The target was a DUF86 domain-containing protein from the Bacteroidota/Chlorobiota group: MTLKKRNYRIYLEDIHLSMTRIVEYVGDISFDGFKQNHLIIDAVVRNFEIIGEASKNIPEQIKEKYPEIPWKKMYSLRNLMSHEYFGVDYEMIWEIITSDLPQNIKDMSKILKAE

The starting binder was an antibody Fv: VH: QVQLQQPGAEVVKPGASVRLSCKASGYTFTLFVINWVKQRPGQGLEWIGNIDPEDGETNHNEKFKSKATLTADTSSSTAYMQLSSLTSDDSAVYYCARTALLQPVPPYWGQGTTLTVSS VL: DVQMTQSPASLSVSVGETVTITCRASENIYSDLAWYQQKQGKSPQLLVYAASYLQAGVPSRFSGSGSGTQYSLKINSLQSEDFGSYYCQHSEGYIITFGSGTKLEIK

Co-folded model of the target and the binder:
Amino acid sequence: MTLKKRNYRIYLEDIHLSMTRIVEYVGDISFDGFKQNHLIIDAVVRNFEIIGEASKNIPEQIKEKYPEIPWKKMYSLRNLMSHEYFGVDYEMIWEIITSDLPQNIKDMSKILKAE
Amino acid sequence: QVQLQQPGAEVVKPGASVRLSCKASGYTFTLFVINWVKQRPGQGLEWIGNIDPEDGETNHNEKFKSKATLTADTSSSTAYMQLSSLTSDDSAVYYCARTALLQPVPPYWGQGTTLTVSS
Amino acid sequence: DVQMTQSPASLSVSVGETVTITCRASENIYSDLAWYQQKQGKSPQLLVYAASYLQAGVPSRFSGSGSGTQYSLKINSLQSEDFGSYYCQHSEGYIITFGSGTKLEIK
Repeated sequence: MTLKKRNYRIYLEDIHLSMTRIVEYVGDISFDGFKQNHLIIDAVVRNFEIIGEASKNIPEQIKEKYPEIPWKKMYSLRNLMSHEYFGVDYEMIWEIITSDLPQNIKDMSKILKAE
Repeated sequence: QVQLQQPGAEVVKPGASVRLSCKASGYTFTLFVINWVKQRPGQGLEWIGNIDPEDGETNHNEKFKSKATLTADTSSSTAYMQLSSLTSDDSAVYYCARTALLQPVPPYWGQGTTLTVSS
Repeated sequence: DVQMTQSPASLSVSVGETVTITCRASENIYSDLAWYQQKQGKSPQLLVYAASYLQAGVPSRFSGSGSGTQYSLKINSLQSEDFGSYYCQHSEGYIITFGSGTKLEIK
């Protein structure tokens, strides 16, 4: 089966853009500031959902080519946020934003240049 | 607070099997991968394999594929590793370790179980 | 499979010195490399991930660098609490490989 690179590139761009938006929305606020800002929280949650949904549309051959991207866990996170928004673990989300996303954004930038 | 609780020690006889436990708390158990790591006395760290509790998917270091069976019980938030056909070479400390969500790097480790295989 | 070679195997140094530990991969690992510290009788503790990102709570005297097949952990102005063993770790997807380790002893 032959996959057209152009079709899935849109989803790679969506993932990268949404990751970048999350970091931008959080900016330099503290964790306490994050927890108290429901507008930023909702925007962050929405963008994690976009990331997860876009990852579902990436062809398996591309996922196998770039195993450094946590494709499966991006979708798992989207599922959690859709089912658990009253019980959202803000510490976990904050850890993902501050500890995981910076490298994820770099990896997505590299992939977008190669594809 | 993320915690991975392991029994401190197990003593077993050669030829037997043992099941080591890793009880998780302080986070959504099904969301994160649990790794198992072996360390013989005075030796380095050796990756055994991992399990994703969400769907039960496992990966193994080929060296341990026939030695270790990895399972997870989502109702008790506990990961298990069964080691079979034990020999003195299996005497080691065994750690469980939870990954970060979007990085396959484990920042959270259990205290380890010291397994002694002795006649 | 990627193989990780770590050097030196052991090192004796004095408090206040600067230490560099090296990890070499058998192929390009694209900065997918972490560093751990393990003190005697304790679990490993993550120091650095993605070759150069410092884990929260880790003192700034620790730094990681490198690219391609060669990576380093640097400890500036060594403190007495820094002795122990150090391991690099590569991951390819969810497959993990540890380096052989470096035992850091205080002279």

Residues are numbered sequentially along each chain, without an antibody numbering scheme. The site was mostly helical, comprising a basic patch at K72 and K73, a nonpolar surface formed by M74, L77, M92 and I96, and a polar stretch from E95 to K110. Heavy-chain D52, E54, D55 and E57 in CDR-H2 formed salt bridges with the basic patch, heavy-chain L101 and L102 in CDR-H3 lay against the nonpolar surface, and the light chain faced the polar stretch.

All structures and outcomes described here were computed, and none was measured in a laboratory. Each trial was compared with the baseline, the best design up to that point.

Trial 1 combined heavy-chain D52Y, A100N and L101W, and predicted affinity decreased sharply. In the baseline, heavy-chain D52 paired with target K72 and K73, A100 grazed target D100, and L101 rested against target K73, L77 and I96. The variant could not be placed reliably on the target, so its contacts were unknown. Removing a charge and crowding a leucine's space with tryptophan were both plausible causes, but the three substitutions could not be separated.

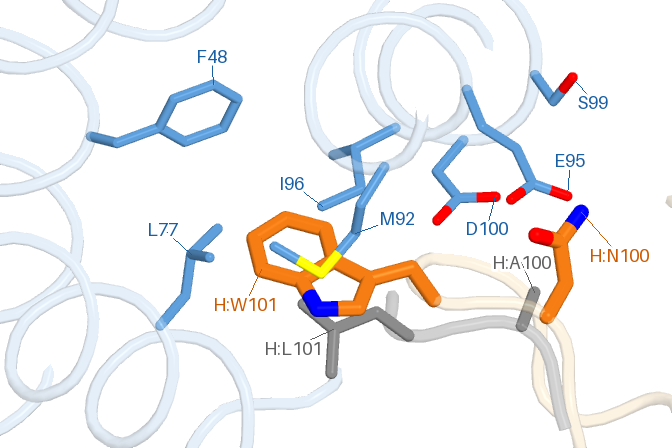
Heavy-chain L101W and A100N are overlaid on the baseline pose near target L77, I96 and D100, with old side chains gray, new ones orange and target residues blue. Each close-up shows one of several predicted models, with close polar atoms joined by dashes; a bond that most other predictions lack is treated as absent in the text.

In trial 2, heavy-chain V33T, E57S and R98F together made computed binding go down steeply. Heavy-chain E57 had formed a salt bridge with target K72, while V33 and R98 had only brushed target K73 and E95, respectively. Again no dependable pose emerged. Serine could not replace the glutamate's charge, although the two accompanying changes may have mattered as much.

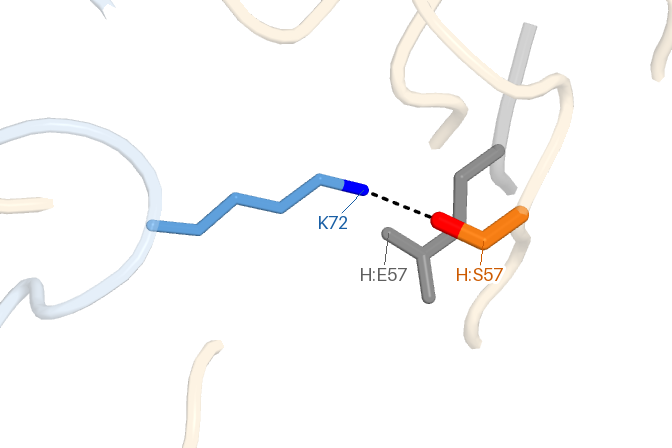
Heavy-chain E57S is shown with target K72.

Trial 3 paired heavy-chain L31N with light-chain G93L and was computed to be strongly unfavorable. Heavy-chain L31, in CDR-H1, had packed against target S76 and M92 and made a backbone hydrogen bond to K73. Light-chain G93, in CDR-L3, had lain at the edge of target P67. With the variant's position uncertain, neither the loss of a nonpolar side chain nor the added bulk at the glycine could be singled out.

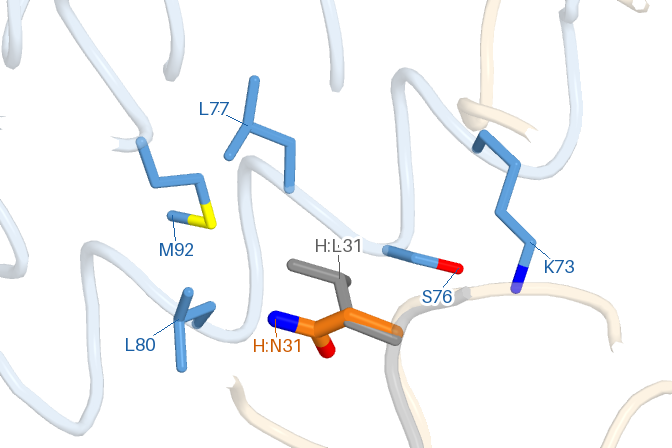
Heavy-chain L31N is superimposed on the baseline pose beside target K73, S76 and M92.

Trial 4 introduced heavy-chain L31P, E54L and Y108R, and the variant was predicted to bind more weakly. The proline kept the backbone hydrogen bond to target K73 but packed against L80 instead of S76 and M92. Leucine at position 54 gave up a salt bridge to target K73 and a hydrogen bond to S76, and arginine at 108 lost the tyrosine's hydrogen bond to target E95. New contacts elsewhere, including a salt bridge from heavy-chain R98 to target E95, apparently did not compensate.

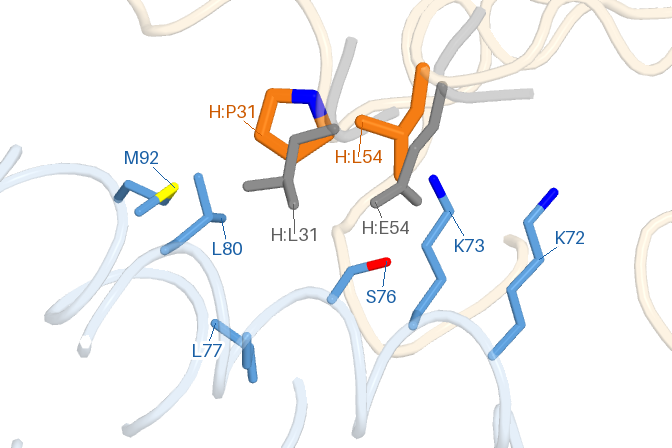
Heavy-chain L31P and E54L are shown with target K73, S76, L80 and M92.

With heavy-chain D55G and light-chain G93L, trial 5 underperformed in silico by a wide margin. No trustworthy pose was obtained. The first substitution removed a carboxylate that had paired with target K72, and the second again put leucine where glycine had approached target P67. Its presence in two large predicted losses cast suspicion on G93L, though it was never tested alone.

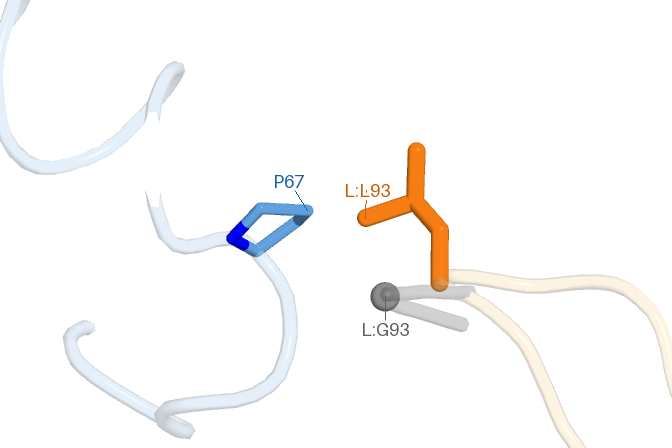
Light-chain G93L is shown beside target P67.

Trial 6 made the single substitution heavy-chain A100L, and predicted affinity increased. Where alanine had scarcely reached target D100, leucine packed against E95, S99 and D100. Polar residues also offer carbon surfaces, and the longer side chain probably filled unused space along this helix. Nearby, heavy-chain R98 gained a salt bridge to target E95 and heavy-chain Q103 gained hydrogen bonds to target S99 and D100, while a few other contacts lapsed. This variant became the baseline.

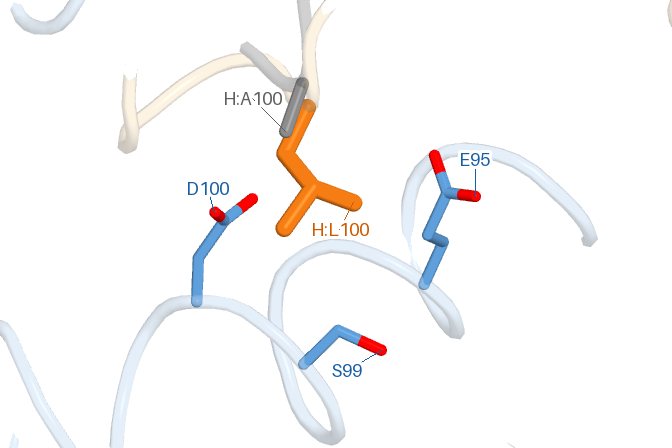
Heavy-chain A100L is shown with target E95, S99 and D100.

Trial 7 tested heavy-chain L31N alone, and computed binding went down. The backbone hydrogen bond to target K73 survived, but asparagine packed against L80 instead of S76, much as proline had. Heavy-chain E54 also lost its hydrogen bond to target S76, and heavy-chain L101 shifted from target K73 and L77 to L80. Leucine at position 31 may therefore have helped to hold its neighbors in place.

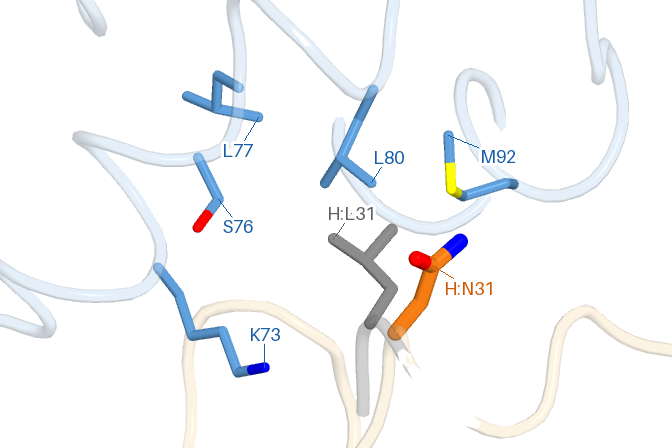
Heavy-chain L31N is shown among target K73, S76, L77 and L80.

In trial 8, heavy-chain F32Q and light-chain D32H were jointly computed to be unfavorable. The light-chain aspartate had sat close to the like-charged target D107, whereas histidine hydrogen-bonded to D107 and packed against target E68. The heavy-chain glutamine still touched target M92, as phenylalanine had. These contacts did not explain the result, although a polar amide may have been a poorer partner for methionine than an aromatic ring.

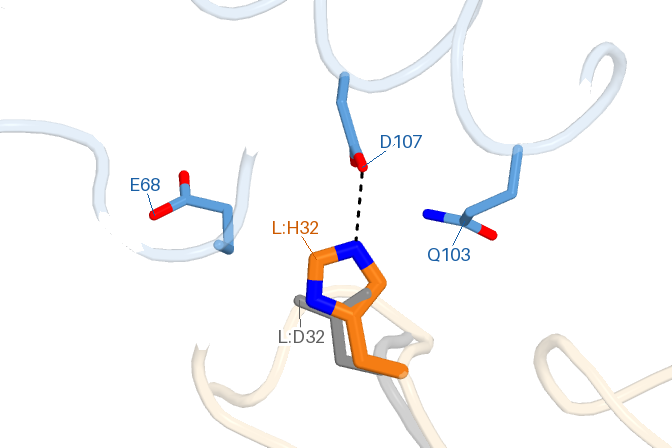
Light-chain D32H is shown with target E68, Q103 and D107.

Light-chain D32N, alone in trial 9, left predicted affinity essentially unchanged. The neutral amide removed the like-charge pairing with target D107, hydrogen-bonded to both D107 and target Q103, and packed against the latter. Exposed hydrogen bonds often do little more than replace bonds to water, which may be why the tidier chemistry brought no clear gain. The baseline was retained.

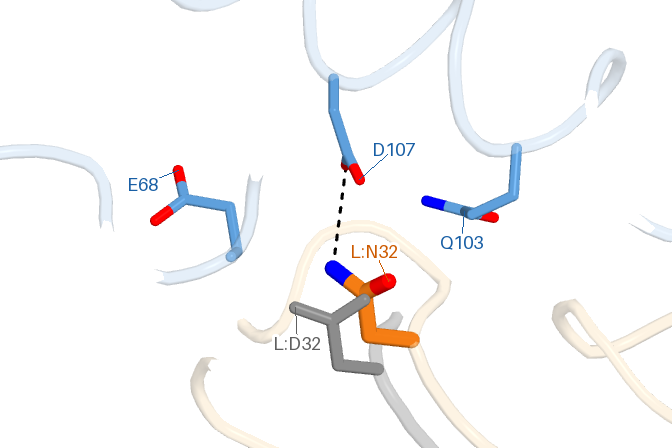
Light-chain D32N is shown with target E68, Q103 and D107.

Trial 10 combined light-chain Y30N, S31G and D32N in CDR-L1 and outperformed the baseline in silico. At position 30, tyrosine had only packed against target K110. Asparagine kept that contact and added hydrogen bonds from its backbone to target Q103 and from its side chain to the backbone of K106. Glycine, like serine before it, barely reached target Q103, while light-chain N32 packed against that residue. Light-chain A50 also gained a backbone hydrogen bond to target K106.

Since D32N alone had been neutral, the gain presumably required one or both of the other substitutions, perhaps because smaller residues let the loop settle against the helix. All three were carried forward.

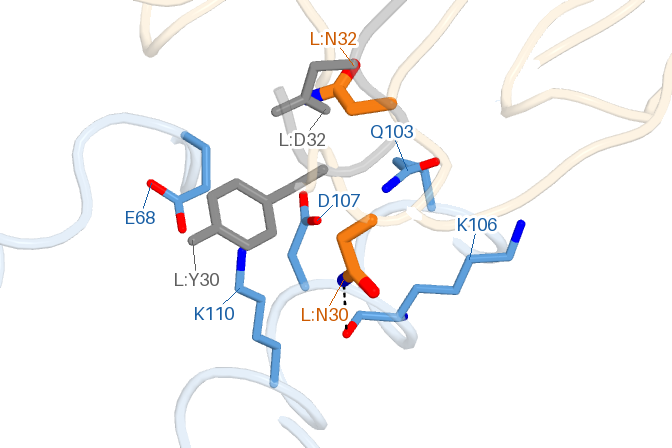
Light-chain Y30N and D32N are shown with target Q103, K106, D107 and K110.

Trial 11 brought together heavy-chain R98H and L101F with light-chain G93R, and the variant was predicted to bind much more weakly. Histidine lost the arginine's salt bridge to target E95. Light-chain G93, which by then made a backbone-to-backbone hydrogen bond with target P67, gave way to an arginine that merely packed there. Phenylalanine kept the leucine's contacts with target K73, L77 and I96 and added a backbone hydrogen bond to D100. The two lost polar interactions were thus the more visible costs, though neither was isolated.

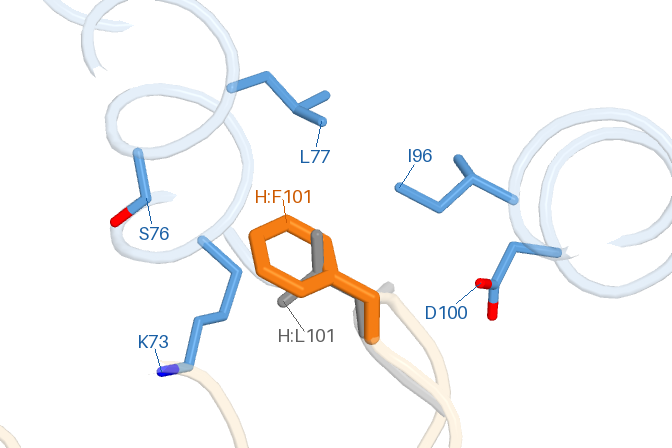
Heavy-chain L101F is shown with target K73, L77, I96 and D100.

In trial 12, heavy-chain Q103R decreased predicted affinity. Glutamine had hydrogen-bonded to the backbone of target S99 and, through both side chain and backbone, to target D100. Arginine still packed against target D100 and Q103 but made none of those bonds, nor any salt bridge. The position appeared to depend more on hydrogen-bond geometry than on opposite charge.

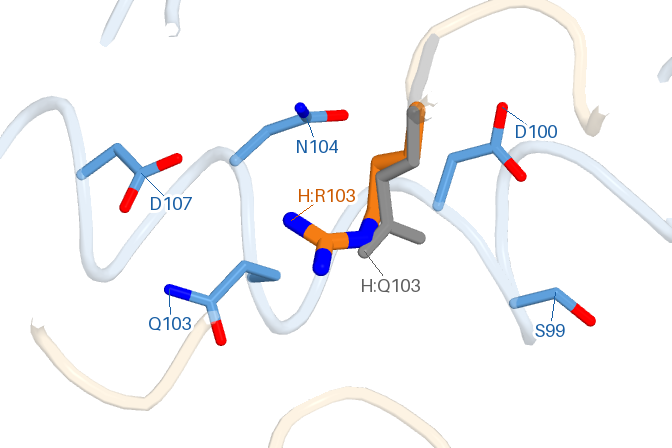
Heavy-chain Q103R is shown with target S99, D100 and Q103.

Trial 13 joined heavy-chain Q103T to light-chain S52E, and computed binding went up. Threonine lost the bond to target S99 but, unlike arginine, preserved both hydrogen bonds to D100 along with the packing. In CDR-L2, glutamate formed a salt bridge with target K106, where serine had made no stable contact. Heavy-chain L31 meanwhile ceased to pack against target S76 and M92. The new charge pair was a plausible source of the gain, but neither substitution was tested separately, and both entered the baseline.

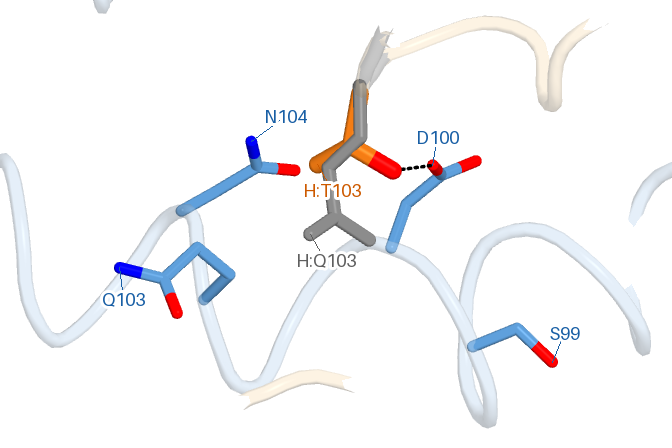
Heavy-chain Q103T is shown with target S99, D100, Q103 and N104.

Trial 14 comprised heavy-chain R98K and L100V and light-chain Y49F, and it underperformed in silico. Each substitution was conservative, yet each cost a contact. Lysine did not maintain the salt bridge to target E95, and the shorter valine touched target E95 and D100 but no longer S99. Phenylalanine, in the light-chain framework, still packed against target T98 and S99 but lacked the hydroxyl that had bonded to the T98 backbone.

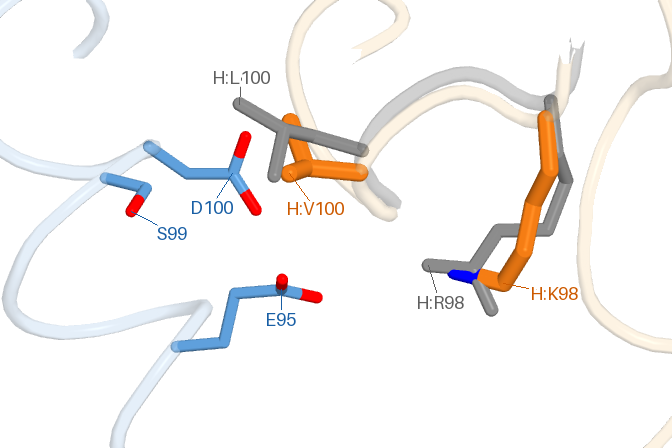
Heavy-chain L100V and R98K are shown with target E95, S99 and D100.

Trial 15 made light-chain Y49L, and computed binding stayed about level. Leucine packed against target S99 but lost both the hydrogen bond and the packing at T98, and heavy-chain T103 lost contact with target Q103. The tyrosine's hydroxyl therefore seemed dispensable, suggesting that the preceding trial's decline arose mainly in the heavy chain. The baseline kept its tyrosine.

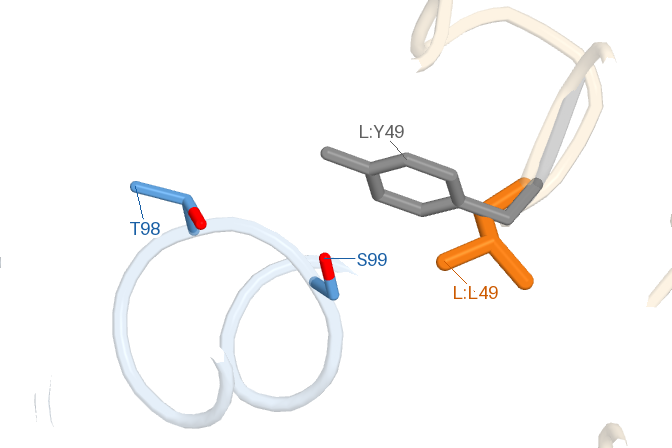
Light-chain Y49L is shown with target T98 and S99.

The best design overall was that of trial 13, carrying heavy-chain A100L and Q103T and light-chain Y30N, S31G, D32N and S52E. It was predicted to bind far more tightly than the starting Fv, through a confidently modelled interface.

Its sequences were: VH: QVQLQQPGAEVVKPGASVRLSCKASGYTFTLFVINWVKQRPGQGLEWIGNIDPEDGETNHNEKFKSKATLTADTSSSTAYMQLSSLTSDDSAVYYCARTLLLTPVPPYWGQGTTLTVSS VL: DVQMTQSPASLSVSVGETVTITCRASENINGNLAWYQQKQGKSPQLLVYAAEYLQAGVPSRFSGSGSGTQYSLKINSLQSEDFGSYYCQHSEGYIITFGSGTKLEIK

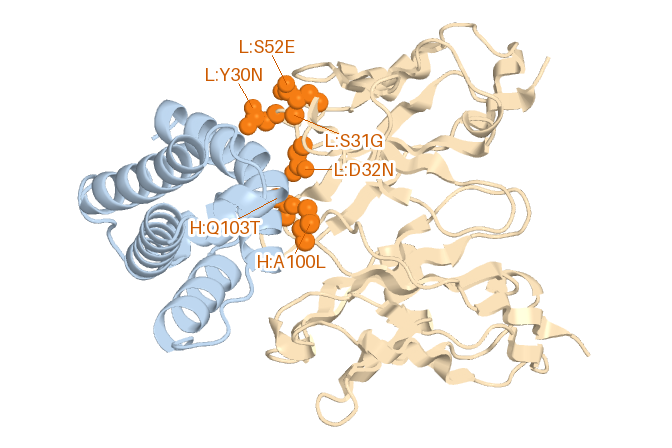
The final complex is shown with the target pale blue, the binder pale orange and the side chains that differ from the start as orange spheres.

For this target, the predictions favored a nonpolar CDR-H3 core flanked by matched charges. Heavy-chain L101 and L102 covered the surface around target M74, L77 and I96, and leucine at heavy-chain 100, the only gain traced to a single substitution, reached along E95, S99 and D100. Heavy-chain 103 suited a polar residue able to hydrogen-bond to target D100, and CDR-H1 was best left with nonpolar L31 and F32. The preferred design offered acidic heavy-chain residues 52, 54, 55 and 57 to target K72 and K73, heavy-chain R98 to target E95, and light-chain E52 to target K106. Small, neutral residues at light-chain 30 to 32 were favored as a group, while light-chain 49 accepted tyrosine or leucine.

The predictions argued against asparagine at heavy-chain 31 and arginine at heavy-chain 103, each unfavorable on its own. They also discouraged removing a CDR-H2 charge, replacing heavy-chain R98, placing an aromatic ring at heavy-chain 101 or enlarging light-chain G93, although these warnings rested only on substitutions made in combination.